The target is the bacterial ribonuclease VapC.

Target sequence: MIVVDTNVLVRLLVDDPGSGEQVRTARTRVKHAKQVFVPQVVQAETVWVLESAYGLDKTTIISILEHLARNQAFVLQHEASHQKALSAYRKGSADFADYLIWAQCEAAGHPLLTFDRRLARTAGVIGLGP

Starting nanobody, numbered sequentially along the chain: QVQLQESGGGLVQPGGSLRLSCAASGRTFSFFSMSWFRQAPGKEREFVAVAGPSGGSTFYADSVQGRFTVSRDDAKNTVYLQMNSLKPEDTAVYYCAIGLALLWDIFPDYWGQGTQVTVSA

The predicted pose of the binder on its target:
């Protein structure tokens, strides 16, 4: 089992198979290791990179996140929180990272305070207003 | 809810041609790899060809290089395999698969039902 950073994960998820030798090396290492551990911070940063650097729309990002959660090559840190955040992300309009924060707070039994009206619509979240 | 349906298989003479199609439904896969595998009786399933994400590269197994061409139509959510100069050793059930761009052969997430190709000697 190996651990990947955000740059490696993004390339594994959306890069072209014909990309250069660095991509081929990453693929070979993943194939040999058979499993890749994905830290939760990497899960959050990956979505930001897909949105801002790759310009992917939300529907495409949700498809990639669903694929990541289902694919046997990946072991997600706090998988239950990932699935909970993804479910909320489909229905709501806040950022995926906000829903990961919410899911962790729920798991820890702690209230989440926010100034973000979009996130405040989520169950158990306390909106503080503007 | 994702379904992959292959078509275009059949019986063909050596040296002949066939075109396989695989239509995906349930969601769009433009950012995923779409690939073909085959399995002959009593053998393990083997890689044939992959079309990377839209506008991306293609790769082929050595045994089919120069004879087979993979392509995709993202508007129709469909991958194709043009098979020319067919040989008896190409006889197999052909499967389409969808997976992550760089992980297309490690753990494909979706598999089709398969279509039989028979090349009679």
């Amino acid at each position: 089992m190996i651990v990947v950073d955000t740059n490696v994960l993004v390339r594994l998820l959306v890069d072209d198979p014909g990309s250069g030798e660095q991509v081929r090396t990453a693929r070979t290492r993943v194939k040999h290791a058979k499993q890749v551990f994905v830290p939760q911070v990497v899960q959050a940063e990956t979505v930001w990179v897909l949105e801002s650097a790759y310009g992917l729309d939300k529907t495409t990002i949700i498809s990639i996140l669903e694929h990541l959660a289902r694919n046997q090559a990946f072991v997600l840190q706090h998988e239950a929180s990932h699935q909970k955040a993804l479910s909320a992300y489909r229905k709501g309009s806040a950022d995926f990272a906000d829903y990961l924060i919410w899911a962790q707070c729920e798991a820890a039994g702690h209230p989440l305070l926010t100034f973000d009206r979009r996130l405040a619509r989520t169950a158990g979240v306390i909106g503080l207003g503007p | 809810q994702v379904q992959l349906q292959e078509s275009g298989g059949g019986l063909v003479q050596p040296g002949g041609s066939l075109r396989l199609s695989c239509a995906a439904s349930g969601r769009t896969f433009s950012f995923f790899s779409m690939s073909w595998f085959r399995q002959a009786p009593g053998k393990e399933r083997e890689f044939v060809a992959v079309a990377g994400p839209s506008g991306g590269s293609t790769f082929y197994a050595d045994s089919v290089q120069g004879r087979f061409t993979v392509s995709r139509d993202d508007a129709k959510n469909t991958v194709y395999l043009q098979m020319n100069s067919l040989k008896p050793e190409d006889t197999a059930v052909y499967y389409c698969a969808i997976g992550l761009a760089l992980l297309w052969d490690i753990f494909p997430d979706y598999w089709g039902q398969g279509t039989q190709v028979t090349v009679s000697a």

Every structure and binding outcome below was predicted by modelling the complex, and none was measured.

## Mutant 1

L102G+F107A appeared to leave predicted binding about level with the starting nanobody, which remained the reference. In CDR3, L102 had packed against the target's L12 and V23, and F107 against its Q72 and A73. The mutant could not be placed reliably, so the contacts did not explain why trimming both side chains cost so little.

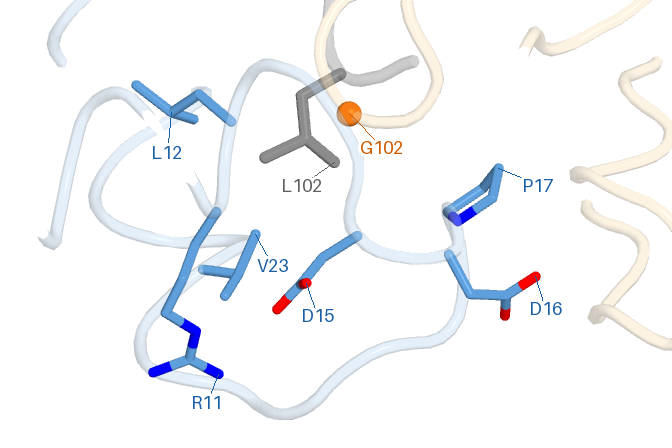
L102G near target L12 and V23, with the old side chain gray, the new one orange and target residues blue. Throughout, dashed lines are the polar contacts of just the one model drawn; a bond that most other predictions lack is treated as absent in the text.

## Mutant 2

With R27K+F31L+S57D included, the binder was predicted to underperform the reference. In CDR1, binder R27 had formed a salt bridge with target E66, while F31 rested on target L56 and T60. CDR2's S57 had hydrogen-bonded to target D16, so an aspartate there may have been repelled, though no dependable pose emerged to check this.

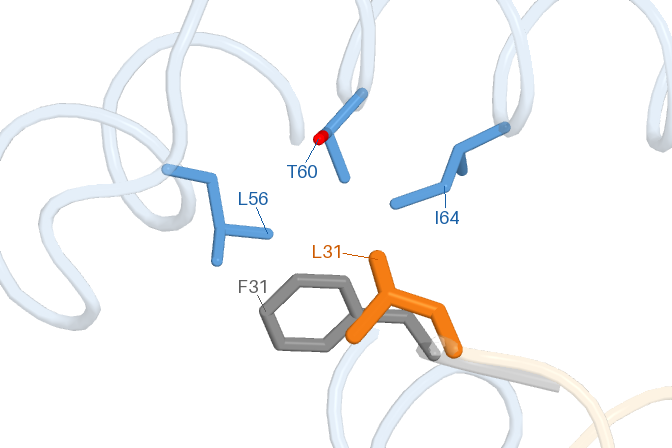
F31L beside target L56, T60 and I64.

## Mutant 3

Where R27Y+D109Y was made, predicted affinity slipped. Tyrosine could not reproduce binder R27's salt bridge to target E66, and CDR3's D109 had been hydrogen-bonded to target H67. The mutant's position was uncertain, and either replacement could have been responsible.

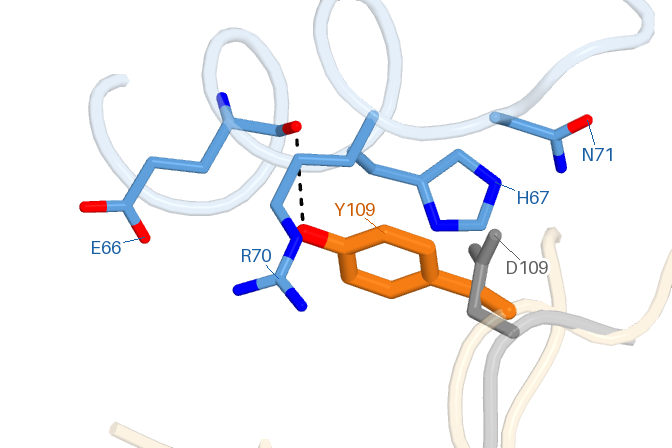
D109Y with target E66, H67, R70 and N71.

## Mutant 4

L100Y appeared to have essentially no effect on modelled binding and was not kept. CDR3's L100 had sat against the target's L13, H67 and F74. That largely nonpolar patch could plausibly accommodate a ring, but the model did not settle on a pose.

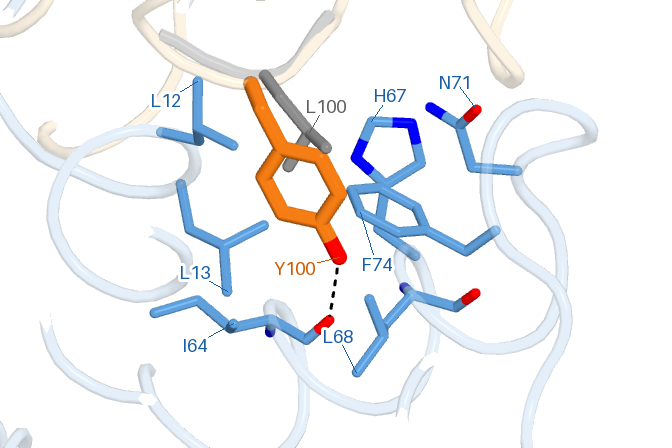
L100Y among target residues including L13, I64, H67 and F74.

## Mutant 5

As long as it carried P53R+D109K, the binder was expected to trail the reference. CDR2's P53 had packed on target P17, and D109 on target H67. Lysine may have been unwelcome so near the target's R70, but the paired replacements and an unresolved pose left that a guess.

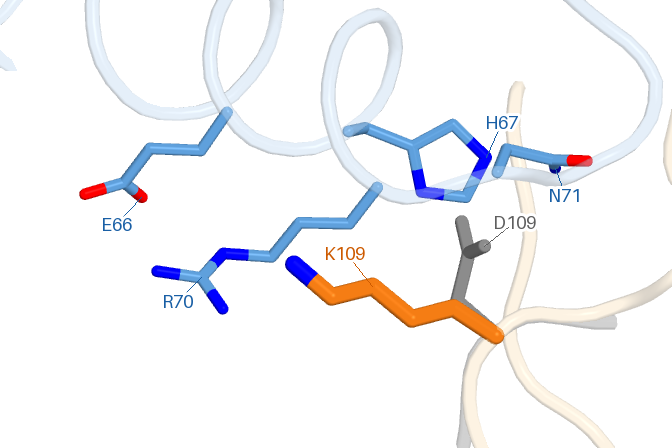
D109K near target H67 and R70.

## Mutant 6

Where L102Q+D109L was made, predicted affinity climbed sharply, and this mutant became the reference. Q102 kept leucine's packing on target L12 and V23 and its backbone hydrogen bonds to target L12 and R27, while adding a hydrogen bond to the backbone of target V14. L109 gave up aspartate's hydrogen bond but lay against both H67 and R70 on the target helix.

Nearby, binder L103 gained packing on target L12, I106 bonded through its backbone to target N71, and Y110 stopped packing on target R70. Glutamine's amide and leucine's nonpolar surface were both plausible contributors, and their shares could not be separated.

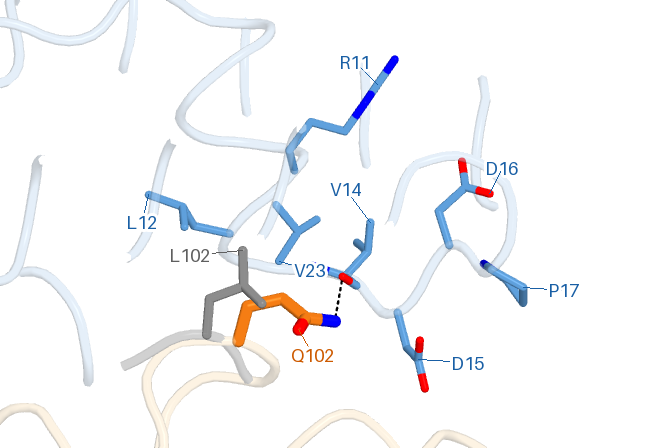
L102Q beside target L12, V14 and V23.

## Mutant 7

L109K appeared to impair predicted binding severely. Leucine had packed on target H67 and R70, whereas the lysine mutant had no trustworthy pose. This lone replacement showed that position 109 mattered, probably because a positive charge sat poorly beside the target's arginine.

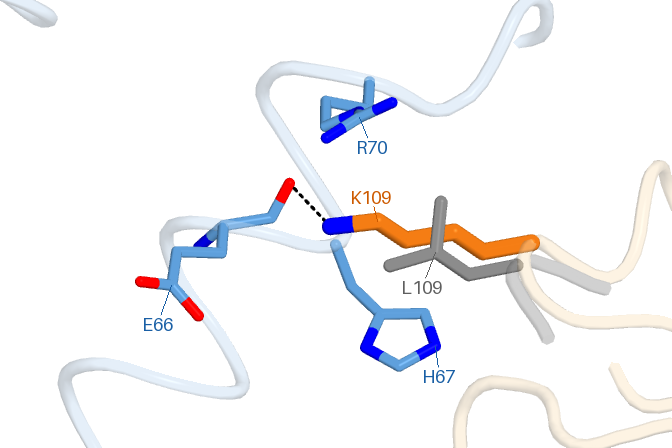
L109K with target E66, H67 and R70.

## Mutant 8

With R27Y+F29Y+L103R included, the binder was predicted to fall far behind the reference. Binder R27 had engaged target S63 and E66, F29 had only grazed target H67, and CDR3's L103 had packed on target L12 and F74. Losing a salt bridge and pushing a charge into a greasy patch were both possible causes, with no reliable pose to distinguish them.

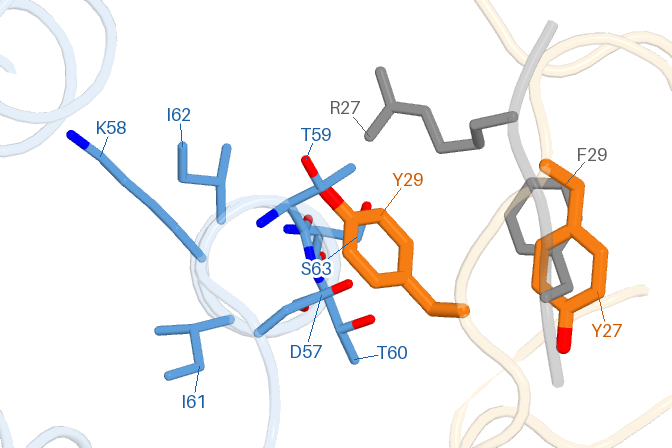
F29Y and R27Y laid onto the reference's pose, near target D57 through S63.

## Mutant 9

Where P53K+Q102Y+D105W was made, computed affinity dropped steeply. P53 had touched target D15, Q102 had bonded to target V14's backbone, and CDR3's D105 had formed salt bridges with target R27 and K31. Tryptophan could not pair with those charges, and two bulky rings may have crowded the loop. The new contacts could not be determined.

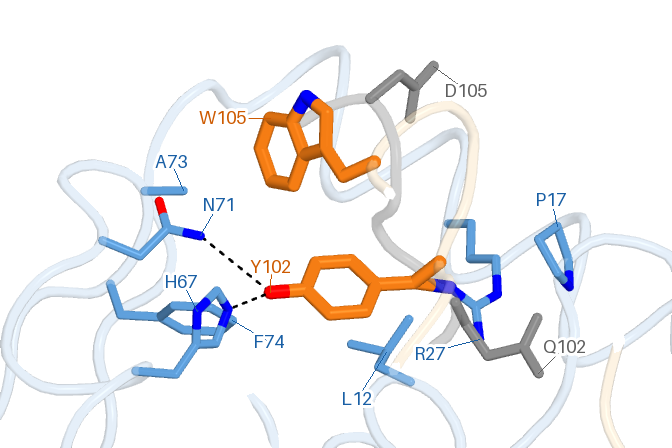
Q102Y and D105W with target residues including L12, P17, R27 and F74.

## Mutant 10

L100Y+I106L+F107E appeared to improve predicted binding, and all three replacements were carried forward. Where L100 had touched target L13 and H67, Y100 also reached I64 and F74 and hydrogen-bonded to H67. L106 packed on target A73 and F74, replacing isoleucine's contacts with K31 and N71. E107 left phenylalanine's contacts with target N71, Q72 and A73 and bonded to H67 through its own backbone.

The pose shifted too: binder R27 traded target S63 and E66 for D57 and T60, and F31 moved from target T60 to V14. Since L100Y alone had been neutral in the starting design, any benefit from tyrosine probably depended on its new neighbours.

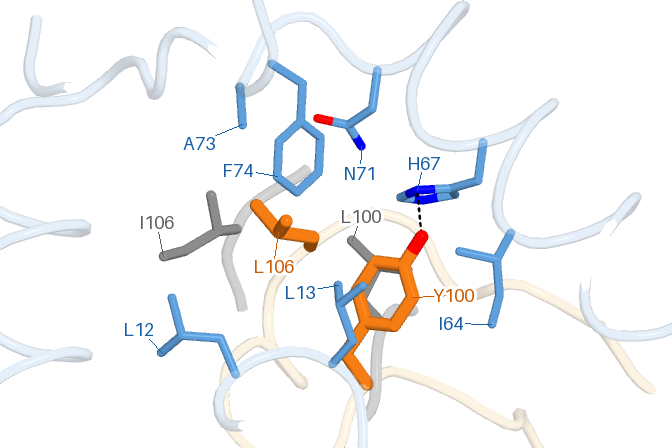
L100Y and I106L with target residues including L13, I64, H67, A73 and F74.

## Mutant 11

As long as it carried F32Y+P53L+L103Q, the binder was expected to do far worse than the reference. CDR1's F32 had nestled among target V14, L56, T60 and I64, with P53 on target D15 and L103 on target L12 and F74. A hydroxyl and an amide may have been costly to bury in these mostly nonpolar spots, although the mutant's placement was too uncertain to say.

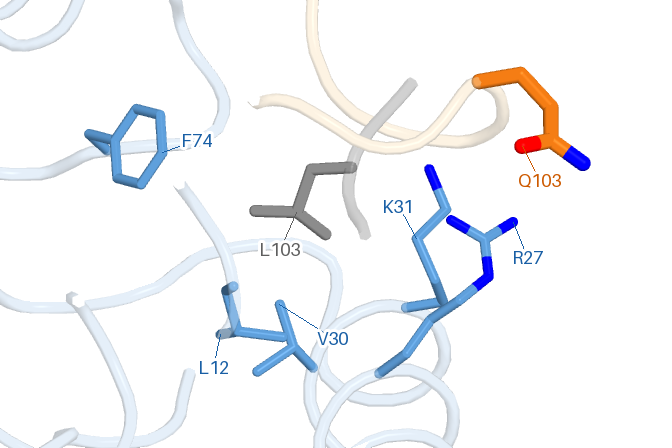
L103Q laid onto the reference's pose, near target L12, V30 and F74.

## Mutant 12

Where F31Y+Y100L+L106I was made, predicted affinity fell a long way. F31 had packed on target V14, D15 and Y54, with a backbone hydrogen bond to D15, but Y31 lay on L56 and T60 instead. L100 lost tyrosine's reach to target I64 and F74 and its bond to H67, while I106 returned to target K31 and N71.

Binder R27 swung back to target E66 as the pose moved toward the earlier arrangement. E107 was still present, so it evidently could not hold the newer pose against these replacements.

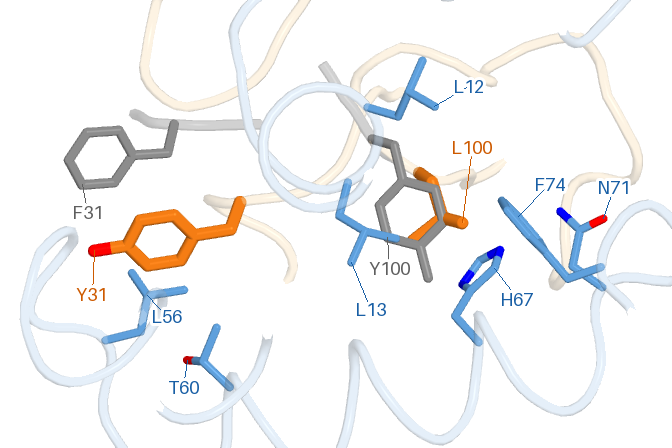
Y100L and F31Y with target residues including L13, L56, T60, H67 and F74.

## Mutant 13

R27Q+P108G appeared to weaken modelled binding. Binder Q27 kept arginine's hydrogen bond to target T60 but lost the salt bridge to D57 and the packing on D57 and T59. P108 had hardly met the target, yet glycine may have loosened CDR3, where Y100 came off target F74 and L106 off A73. New contacts with target D15 and T60 apparently did not compensate.

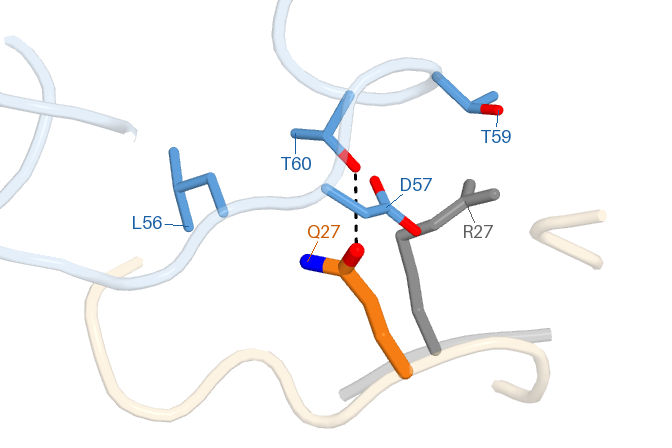
Binder R27Q near target L56, D57, T59 and T60.

## Mutant 14

With G52L included, the binder was predicted to outbind the reference, and it took over that role. Neither glycine nor leucine at this CDR2 position made a lasting target contact, but binder L103 gained a backbone hydrogen bond with target L12. The effect was presumably indirect, perhaps from leucine supporting the binding loops.

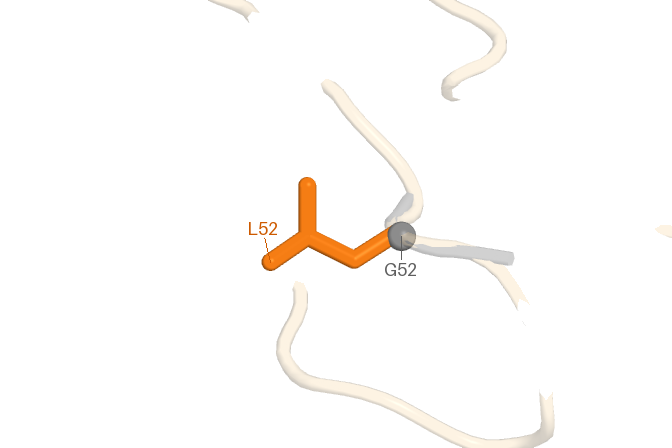
G52L, with no target residue close enough to be drawn.

## Mutant 15

Where L103F+Y110R was made, predicted affinity declined. F103 kept the packing on target L12 and F74 and added V30, but lost the backbone bond to L12. CDR3's Y110 had packed against and hydrogen-bonded to target S63, whereas R110 only brushed T59. Binder T28 and F31 gained contact with target L56, while binder R27 lost its salt bridge to D57. The extra packing seemed not to repay the lost polar bonds.

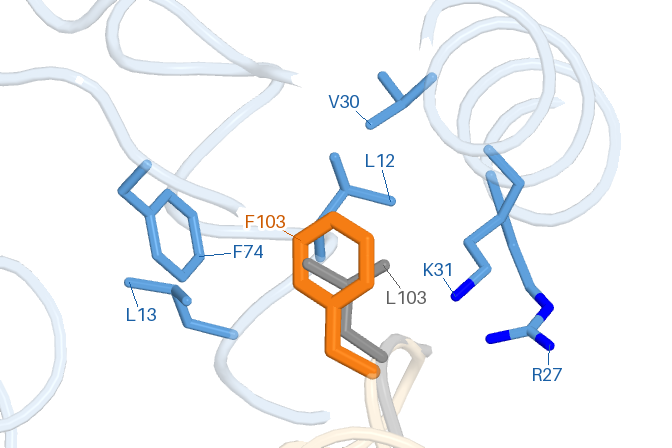
L103F with target residues including L12, V30 and F74.

## What the predictions favored

The best design was mutant 14, carrying G52L+L100Y+L102Q+I106L+F107E+D109L. It had a confidently modelled interface and was predicted to bind far better than the starting nanobody.

Final sequence: QVQLQESGGGLVQPGGSLRLSCAASGRTFSFFSMSWFRQAPGKEREFVAVALPSGGSTFYADSVQGRFTVSRDDAKNTVYLQMNSLKPEDTAVYYCAIGYAQLWDLEPLYWGQGTQVTVSA

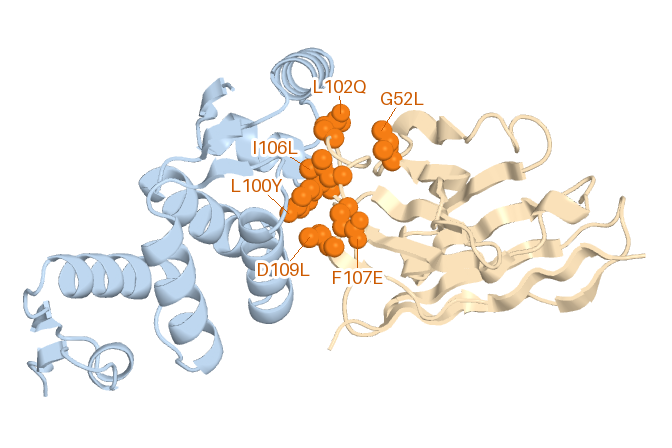
The final complex, with the target pale blue, the binder pale orange and side chains that differ from the start as orange spheres.

The predictions favored a CDR3 whose residues 101 to 103 bonded backbone to backbone with target L12 and L13. Around that anchor, the target's L12, L13, I64, H67 and F74 were best covered by tyrosine at binder position 100 and leucines at 103, 106 and 109. Glutamine suited 102, while E107 bonded through its backbone, leaving the value of its charge unclear. In CDR1, phenylalanines at 31 and 32 covered the patch around target V14, and leucine at 52 seemed to help from outside the interface.

At the edges, the favored designs matched charges and hydrogen-bonding groups: binder D105 with target R27 and K31, binder R27 with target D57, and binder Y110 with target S63.

The clearest thing to avoid was lysine at 109. The predictions also disfavored mutants that removed those salt bridges, added polar groups at 31, 32 or 103, or enlarged 103, though each of these came with other replacements and could not be blamed alone.